# A nanobody against a phage repressor-like domain from Sulfurimonas

A surface rich in both acidic and basic side chains, with a few aliphatic and aromatic groups among them, poses a chemical problem: a binder must cover the nonpolar atoms without stranding the charges beside them. Such a site spans helices and loops of this target, a bacteriophage CI repressor N-terminal domain-containing protein from Sulfurimonas.

Target sequence: MKDFHGVIQTLKRHIAKDRKVLDKEVADLLGISQSKFATIKKRNSTPYESILIFCKKEKLCCCELFFD

Starting nanobody: QVQLVETGGGLVQAGGSLRLSCAASGRTSSIYNMAWFRQAPGTEREFVALIRYRLVPRYADSVKGRFVISRDNDKNMAYLQMNSLKSEDTAIYYCGASREILAGDPPGEGDLDYWGQGTQVTVSS

A model of the two together, with the target as the first chain:
């Protein structure tokens, strides 16, 4: 399984093709404040519930996000 | 730096269809979001549809199931297929674009960085 850093990189590839995606943009899409996002990223604490809600909203397969 | 040009507006019978196009030119490599808004006389500009890079398109409730937004990233084009048109759909339709991702649902007019001049759609009964 990916750690949260790997999950963030996979999400960023879904957000944009050709530019660097900011952590702020990922946080906004997940409904997480920038400060909370920075904390959970530093602690490698994957916010599974927020990501699952996002996957449901965007009709994304969660398998790609969580697994290699 | 980015110019947006809408085409495809016109007069159409109720129940009919139109396809709007929005062509982006200039520094288009930084555009991630394209959206359609519309404005009828005496109203404020209202959200119609949004398409982001690889995320699910979003629609106003009033157009869901009738309108389809799509995008050609290679040509910097966005399209709005409008089906089952009603007299209430009569408006000036504006294409908008943003450099940053729009997370709001629905996005507001102030969230867009660039706007086209608009194209008139008139639905006769």
């Amino acid at each position: 399984m990916k750690d949260f850093h790997g999950v963030i990189q996979t999400l960023k590839r879904h957000i944009a093709k050709d530019r660097k995606v900011l952590d702020k943009e990922v946080a906004d899409l997940l409904g997480i404040s920038q400060s909370k996002f920075a904390t959970i990223k530093k602690r490698n604490s994957t916010p599974y519930e927020s990501i699952l809600i996002f996957c449901k909203k965007e009709k994304l397969c969660c398998c790609e996000l969580f697994f290699d | 730096q980015v110019q947006l040009v809408e085409t495809g507006g016109g007069l159409v019978q109720a129940g009919g269809s139109l396809r709007l196009s929005c062509a982006a030119s200039g520094r288009t490599s930084s555009i991630y979001n394209m959206a359609w808004f519309r404005q009828a006389p005496g109203t404020e500009r209202e959200f119609v549809a949004l398409i982001r890079y690889r995320l699910v398109p979003r629609y106003a409730d009033s157009v869901k199931g009738r309108f389809v937004i799509s995008r050609d990233n290679d040509k910097n084009m966005a399209y709005l297929q409008m089906n089952s048109l009603k007299s209430e759909d009569t408006a000036i339709y504006y294409c908008g674009a943003s450099r940053e991702i729009l997370a709001g649902d629905p996005p507001g007019e102030g969230d867009l960085d660039y706007w086209g001049q608009g194209t008139q759609v008139t639905v006769s009964s």

All structures and outcomes here reflect how a predictive model sees the interface, and none is a laboratory measurement. Numbering is sequential along each chain and follows no antibody scheme. Each step mutates the nanobody's parent sequence, meaning the best design so far, and is compared with it.

## The CDR2 and CDR3 contacts

Step 1 combines Tyr53Arg and Arg58Val in CDR2 with Ala103Pro in CDR3. Tyr53 rests on target Ile15, Ala16 and Lys17, Arg58 forms a salt bridge with target Glu58, and Ala103 lies against target Asp28 and Leu29. Predicted affinity decreases sharply, and no reliable complex emerges. Losing an aromatic surface, removing an ion pair or constraining the backbone could each be responsible.

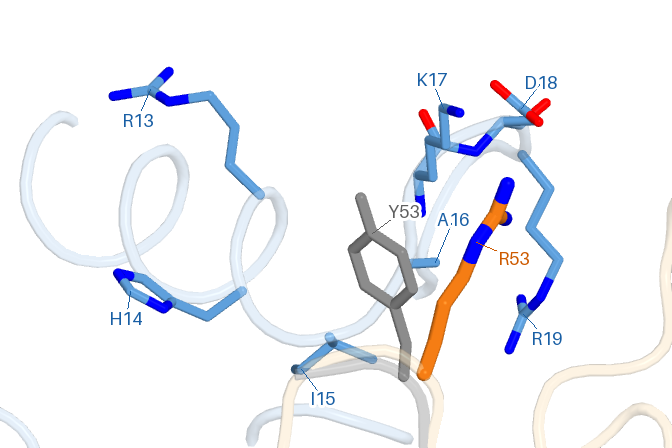
Tyr53Arg overlaid on the parent pose near target His14 to Lys17, with the old side chain gray, the new one orange and target residues blue. Dashes in these pictures mark polar contacts in a single prediction; the description keeps to bonds found in a majority of the models.

Step 2 makes the single mutation Arg52Pro, replacing another CDR2 salt bridge partner of target Glu58. It is strongly disfavored by the calculation, which cannot place the nanobody with confidence. Proline lacks both the charge and the backbone NH, so the cause may be electrostatic or conformational.

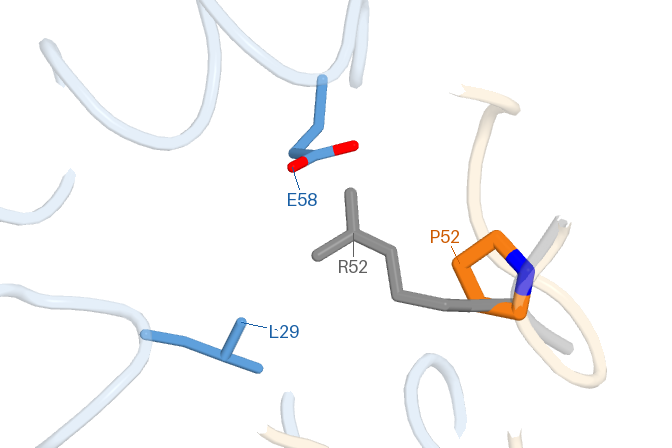
Arg52Pro overlaid on the parent pose, with target Leu29 and Glu58.

Step 3 pairs Arg54Val in CDR2 with Glu100Tyr in CDR3. Arg54 leans on target His14, while Glu100 forms an ion pair with target Lys24. Predicted affinity is far lower, and the binding mode becomes uncertain. This step alone cannot separate the two mutations.

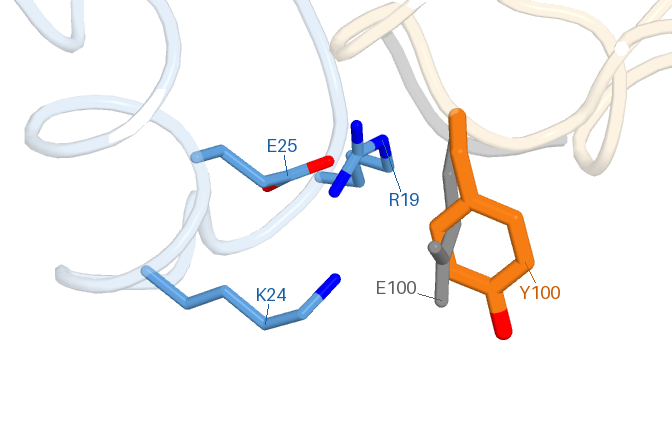
Glu100Tyr overlaid on the parent pose, with target Arg19, Lys24 and Glu25.

Step 4 tests Arg54Val alone, changing only the residue beside target His14. The mutation is predicted to diminish binding greatly, again without a dependable pose, so it suffices to explain step 3. A short, branched valine may fail to cover the histidine ring or may suit the loop's shape poorly.

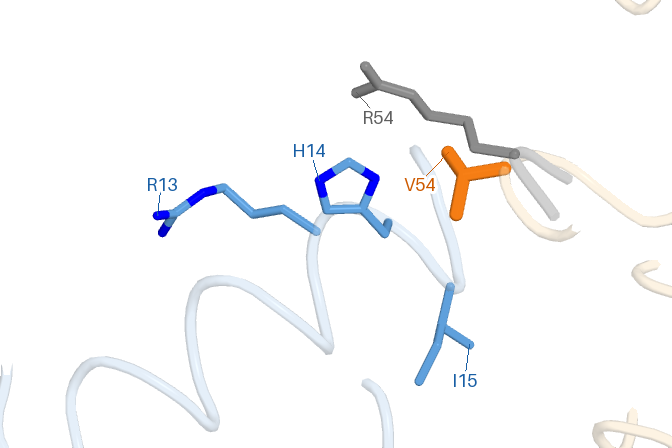
Arg54Val overlaid on the parent pose, with target Arg13, His14 and Ile15.

Step 5 introduces Tyr53Phe, Arg54Gly and Leu55Glu, where the parent touches target Ile15 to Lys17, His14 and Glu58, respectively. The set is expected to reduce affinity severely, and its placement is unresolved. Glycine removes the side chain at position 54, and the new glutamate could be repelled by target Glu58. The cost of losing the tyrosine hydroxyl is unknown.

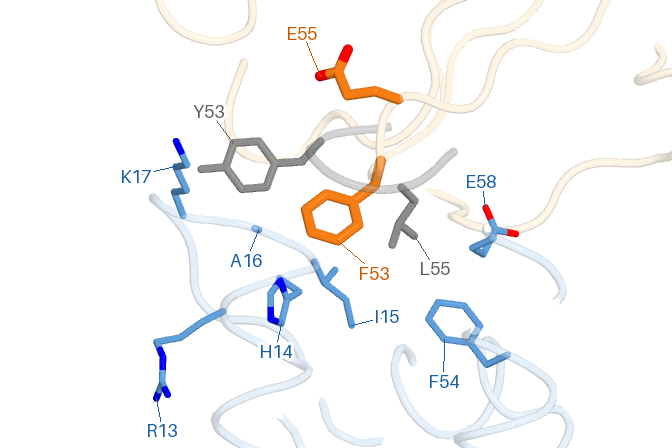
Tyr53Phe and Leu55Glu, with target His14 to Lys17, Phe54 and Glu58.

Step 6 brings together Arg54Ser and the CDR3 mutations Arg99Lys and Ala103Ile. Arg54 contacts target His14, Arg99 only grazes target Arg19, and Ala103 meets target Asp28 and Leu29. Predicted affinity decreases steeply, with no trustworthy pose. Shortening residue 54 is again a plausible cause, although isoleucine might also crowd position 103.

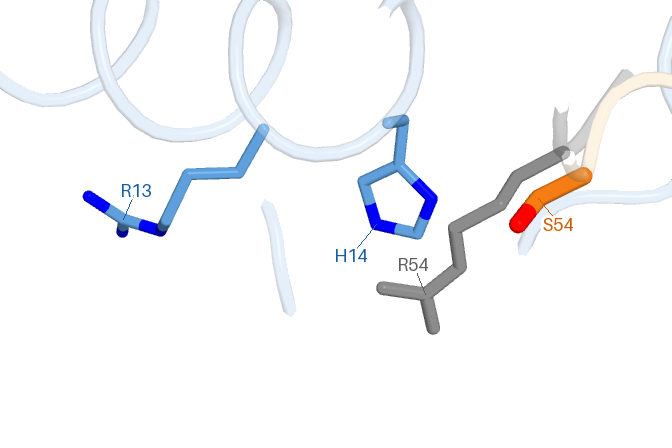
Arg54Ser overlaid on the parent pose, with target Arg13 and His14.

## CDR3 and the region from target Arg19 to Leu29

Step 7 combines Ile101Tyr with Ala103Ser. Ile101 nestles against target Ile15, Glu25 and Leu29 and hydrogen-bonds to Glu25 through its backbone, while Ala103 adjoins target Asp28 and Leu29. The calculation heavily disfavors the pair and settles on no clear arrangement. Tyrosine may be too large for this nonpolar patch, though serine could share the blame.

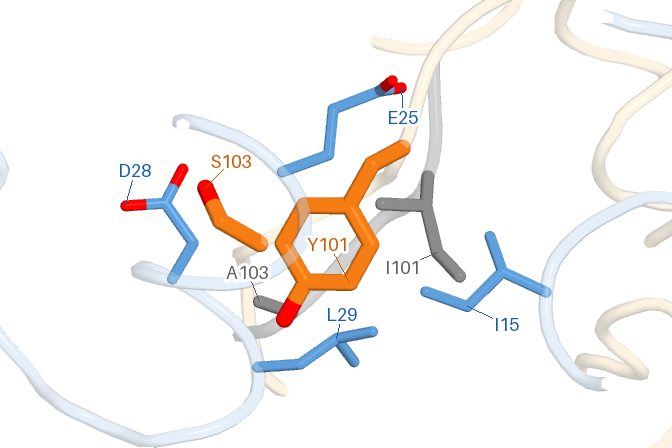
Ile101Tyr and Ala103Ser, with target Ile15, Glu25, Asp28 and Leu29.

Step 8 introduces Arg99Ser, Gly104Arg and Gly108Arg. Arg99 brushes target Arg19, and neither glycine makes a lasting contact. Predicted affinity increases, and all three mutations enter the parent sequence. Ser99 forms a backbone hydrogen bond to target Arg19, perhaps helped by the removal of a nearby like charge. The new arginines make no consistent target contact, so any contribution from them is unexplained.

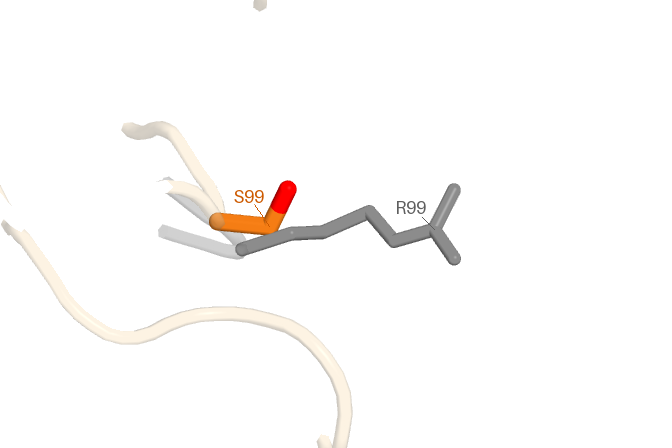
Arg99Ser, with no target residue close enough to be drawn.

Step 9 applies Glu100Tyr alone. In the current parent, Glu100 no longer pairs with target Lys24 and only skims target Arg19 and Glu25. The mutation is predicted to boost binding and is carried forward. Tyr100 lies along target Lys24 and Glu25 and hydrogen-bonds to Asp28 and the Lys24 backbone. A neutral ring with a hydroxyl probably suits this partly acidic surface better than a carboxylate does. Elsewhere, nanobody Tyr53 loses contact with target Lys17, and nanobody Arg58 moves away from the like charge of target Lys57. The result supports Arg54Val as the liability in step 3, although the parent differs.

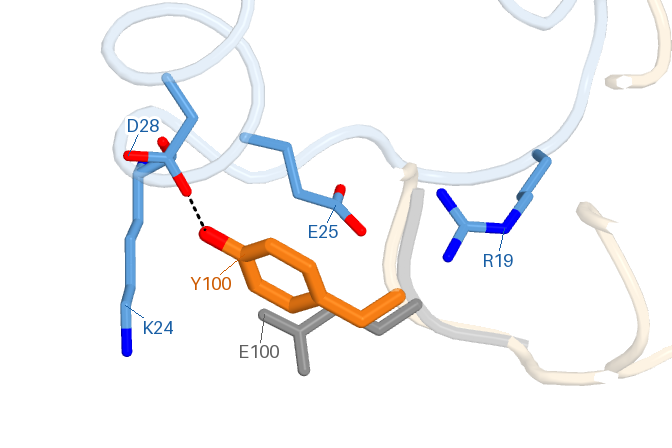
Glu100Tyr, with target Arg19, Lys24, Glu25 and Asp28.

## CDR1, CDR2 and the surface around target Ile15

Step 10 pairs Tyr32Ala in CDR1 with Leu55Phe in CDR2. Tyr32 now touches target Ile15 and hydrogen-bonds to its backbone, and Leu55 contacts target Glu58. Predicted affinity is higher, and both mutations are retained. Phe55 reaches target His14, Ile15, Leu29, Phe54 and Glu58, while Ala32 still touches Ile15. Nanobody Ser29 and Ser30 gain backbone hydrogen bonds with target Asp18 and Arg19, respectively, although Arg54 and Ile101 shed some packing. The phenyl ring probably fills a nonpolar hollow while alanine lets CDR1 approach, but neither effect is isolated.

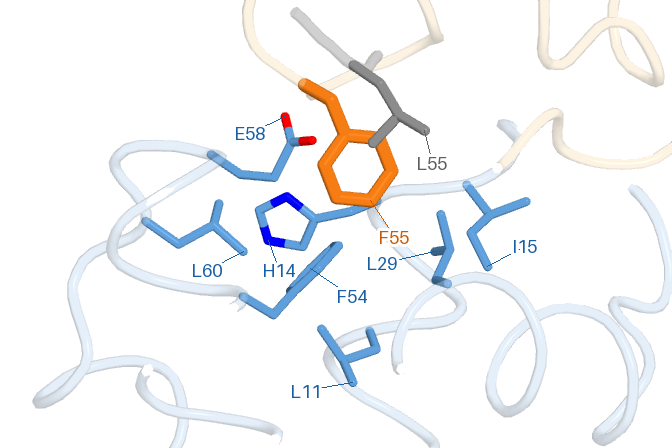
Leu55Phe, with target Leu11, His14, Ile15, Leu29, Phe54, Glu58 and Leu60.

Step 11 makes Tyr53Leu, Arg54Lys and Val56Phe. Tyr53 now spans target His14 to Lys17, and Arg54 contacts target His14, including a hydrogen bond between their backbones. Val56 touches target Glu58 and Lys59, with a backbone hydrogen bond to the former. The combination is expected to reduce affinity drastically and yields no credible pose. Keeping a positive charge at position 54 does not rescue this set, in which the neighboring size changes may also matter.

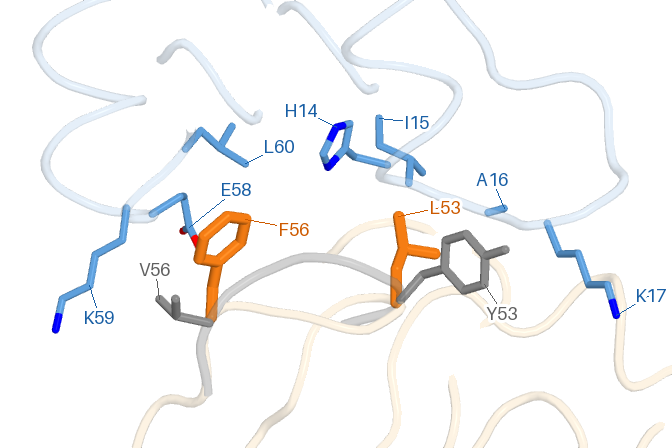
Tyr53Leu and Val56Phe overlaid on the parent pose, with target His14 to Lys17 and Glu58 to Leu60.

Step 12 combines Arg54Asn with Arg58Tyr. Arg54 holds target His14, and Arg58 pairs with target Glu58 while again lying near target Lys57. Predicted affinity is much lower, and the complex is poorly defined. Any relief of repulsion from Lys57 is presumably outweighed by losing the salt bridge, the long side chain at position 54, or both.

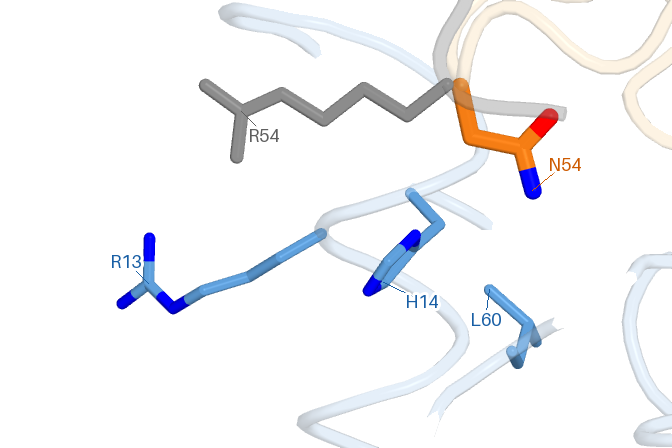
Arg54Asn overlaid on the parent pose, with target Arg13, His14 and Leu60.

Step 13 introduces Ser30Gln and Ala103Met. Ser30 contacts target Arg19 and shares a backbone hydrogen bond with it, and Ala103 touches target Asp28. The pair is predicted to diminish binding substantially. Gln30 merely grazes target Lys17 and Asp18, and Met103 hardly reaches target Glu58. The nanobody also loses the bonds from Ser29 to target Asp18, Arg58 to target Glu58 and Tyr100 to target Lys24. One or both longer side chains probably displace it.

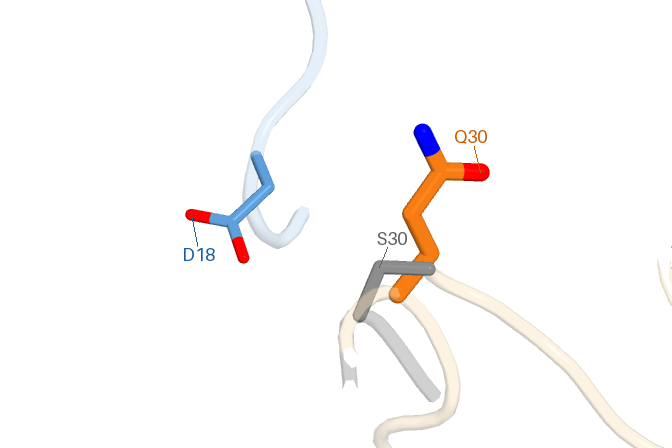
Ser30Gln near target Asp18, with the parent nanobody overlaid on the new pose.

Step 14 reverses step 10 with Ala32Tyr and Phe55Leu and adds Leu102Pro in CDR3. Ala32 touches target Ile15, Phe55 occupies the hollow beside it, and Leu102 makes only marginal contact with target Leu29. Predicted affinity decreases by a wide margin. Tyr32 engages target Ala16 to Arg19, but Ser29 and Ser30 lose their backbone bonds to that loop. Leu55 misses target His14 and Ile15, and Pro102 makes no lasting contact. This fits the interpretation of step 10, although proline may add its own penalty.

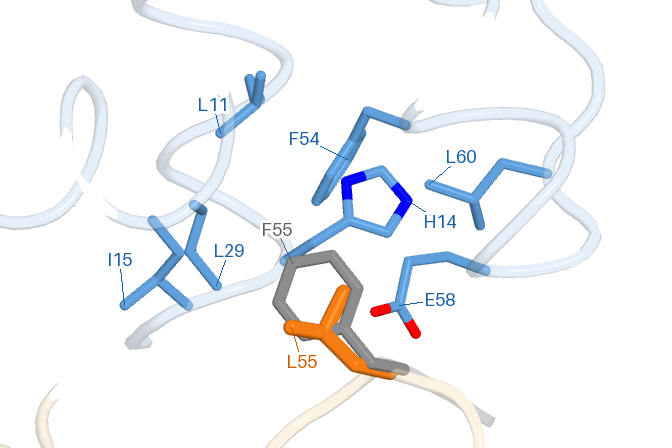
Phe55Leu, with target Leu11, His14, Ile15, Leu29, Phe54, Glu58 and Leu60.

## CDR3 beside target Arg19 and Lys24

Step 15 makes Ser99Tyr, at a residue whose backbone hydrogen-bonds to target Arg19. It is strongly disfavored by the calculation. Tyr99 keeps that bond and rests on Arg19, and Tyr100 gains contact with target Leu22. However, Ser29 loses its bond to target Asp18, Ala32 leaves target Ile15, and Tyr100 loses a hydrogen bond to target Lys24. The added bulk appears to disturb the fit of CDR1 and CDR3.

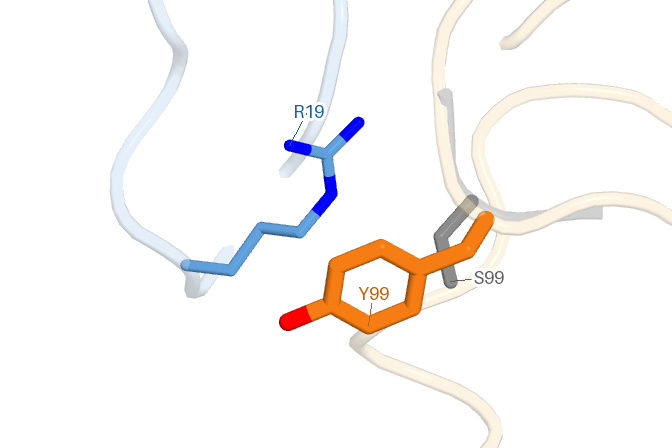
Ser99Tyr, with target Arg19.

Step 16 tests Tyr100Leu. Tyr100 covers target Lys24 and Glu25 and hydrogen-bonds to Lys24 and Asp28. Predicted affinity is lower, and the parent sequence stands. Leu100 retains only the contact with Glu25, suggesting that a nonpolar side chain cannot substitute for tyrosine's reach and hydroxyl.

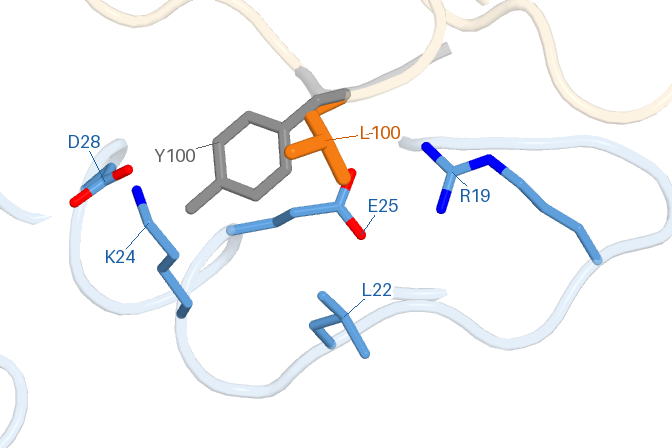
Tyr100Leu, with target Arg19, Leu22, Lys24, Glu25 and Asp28.

## The interface as a whole

The best design is that of step 10, carrying Tyr32Ala, Leu55Phe, Arg99Ser, Glu100Tyr, Gly104Arg and Gly108Arg. Its interface is modelled with confidence, and its predicted affinity is far higher than that of the starting nanobody.

Final nanobody: QVQLVETGGGLVQAGGSLRLSCAASGRTSSIANMAWFRQAPGTEREFVALIRYRFVPRYADSVKGRFVISRDNDKNMAYLQMNSLKSEDTAIYYCGASSYILARDPPREGDLDYWGQGTQVTVSS

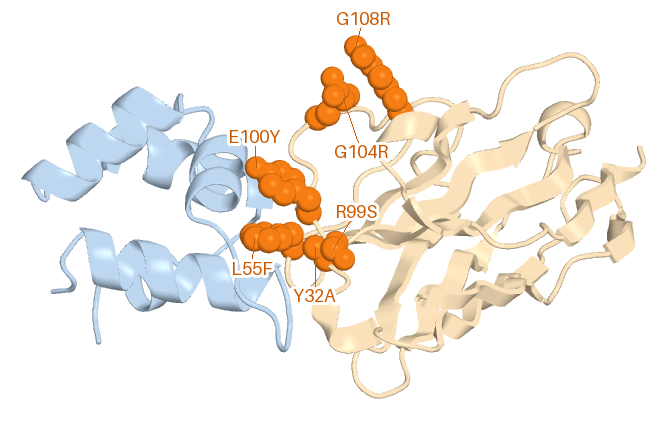
The final complex, with the target pale blue, the nanobody pale orange and side chains that differ from the start as orange spheres.

The predictions favor a nonpolar center, with nanobody Phe55 and Ile101 against target Ile15 and Leu29, and Tyr53 along target His14 to Lys17. Around it, they favor Arg52 and Arg58 paired with target Glu58, Val56 alongside, Arg54 against target His14, and a tyrosine at position 100 bonding to target Lys24 and Asp28. Small residues at nanobody positions 30, 32 and 99 appear to allow backbone bonds to the target's Asp18 and Arg19, and alanine is the preferred residue tested at 103.

The clearest changes to avoid, each disfavored on its own, are proline at nanobody position 52, valine at 54, tyrosine at 99 and leucine at 100. Every other replacement of Arg54 is also disfavored, but that evidence, like the case against changing positions 30, 53, 55, 56, 58, 101 and 103 from their final residues, comes from combined mutations.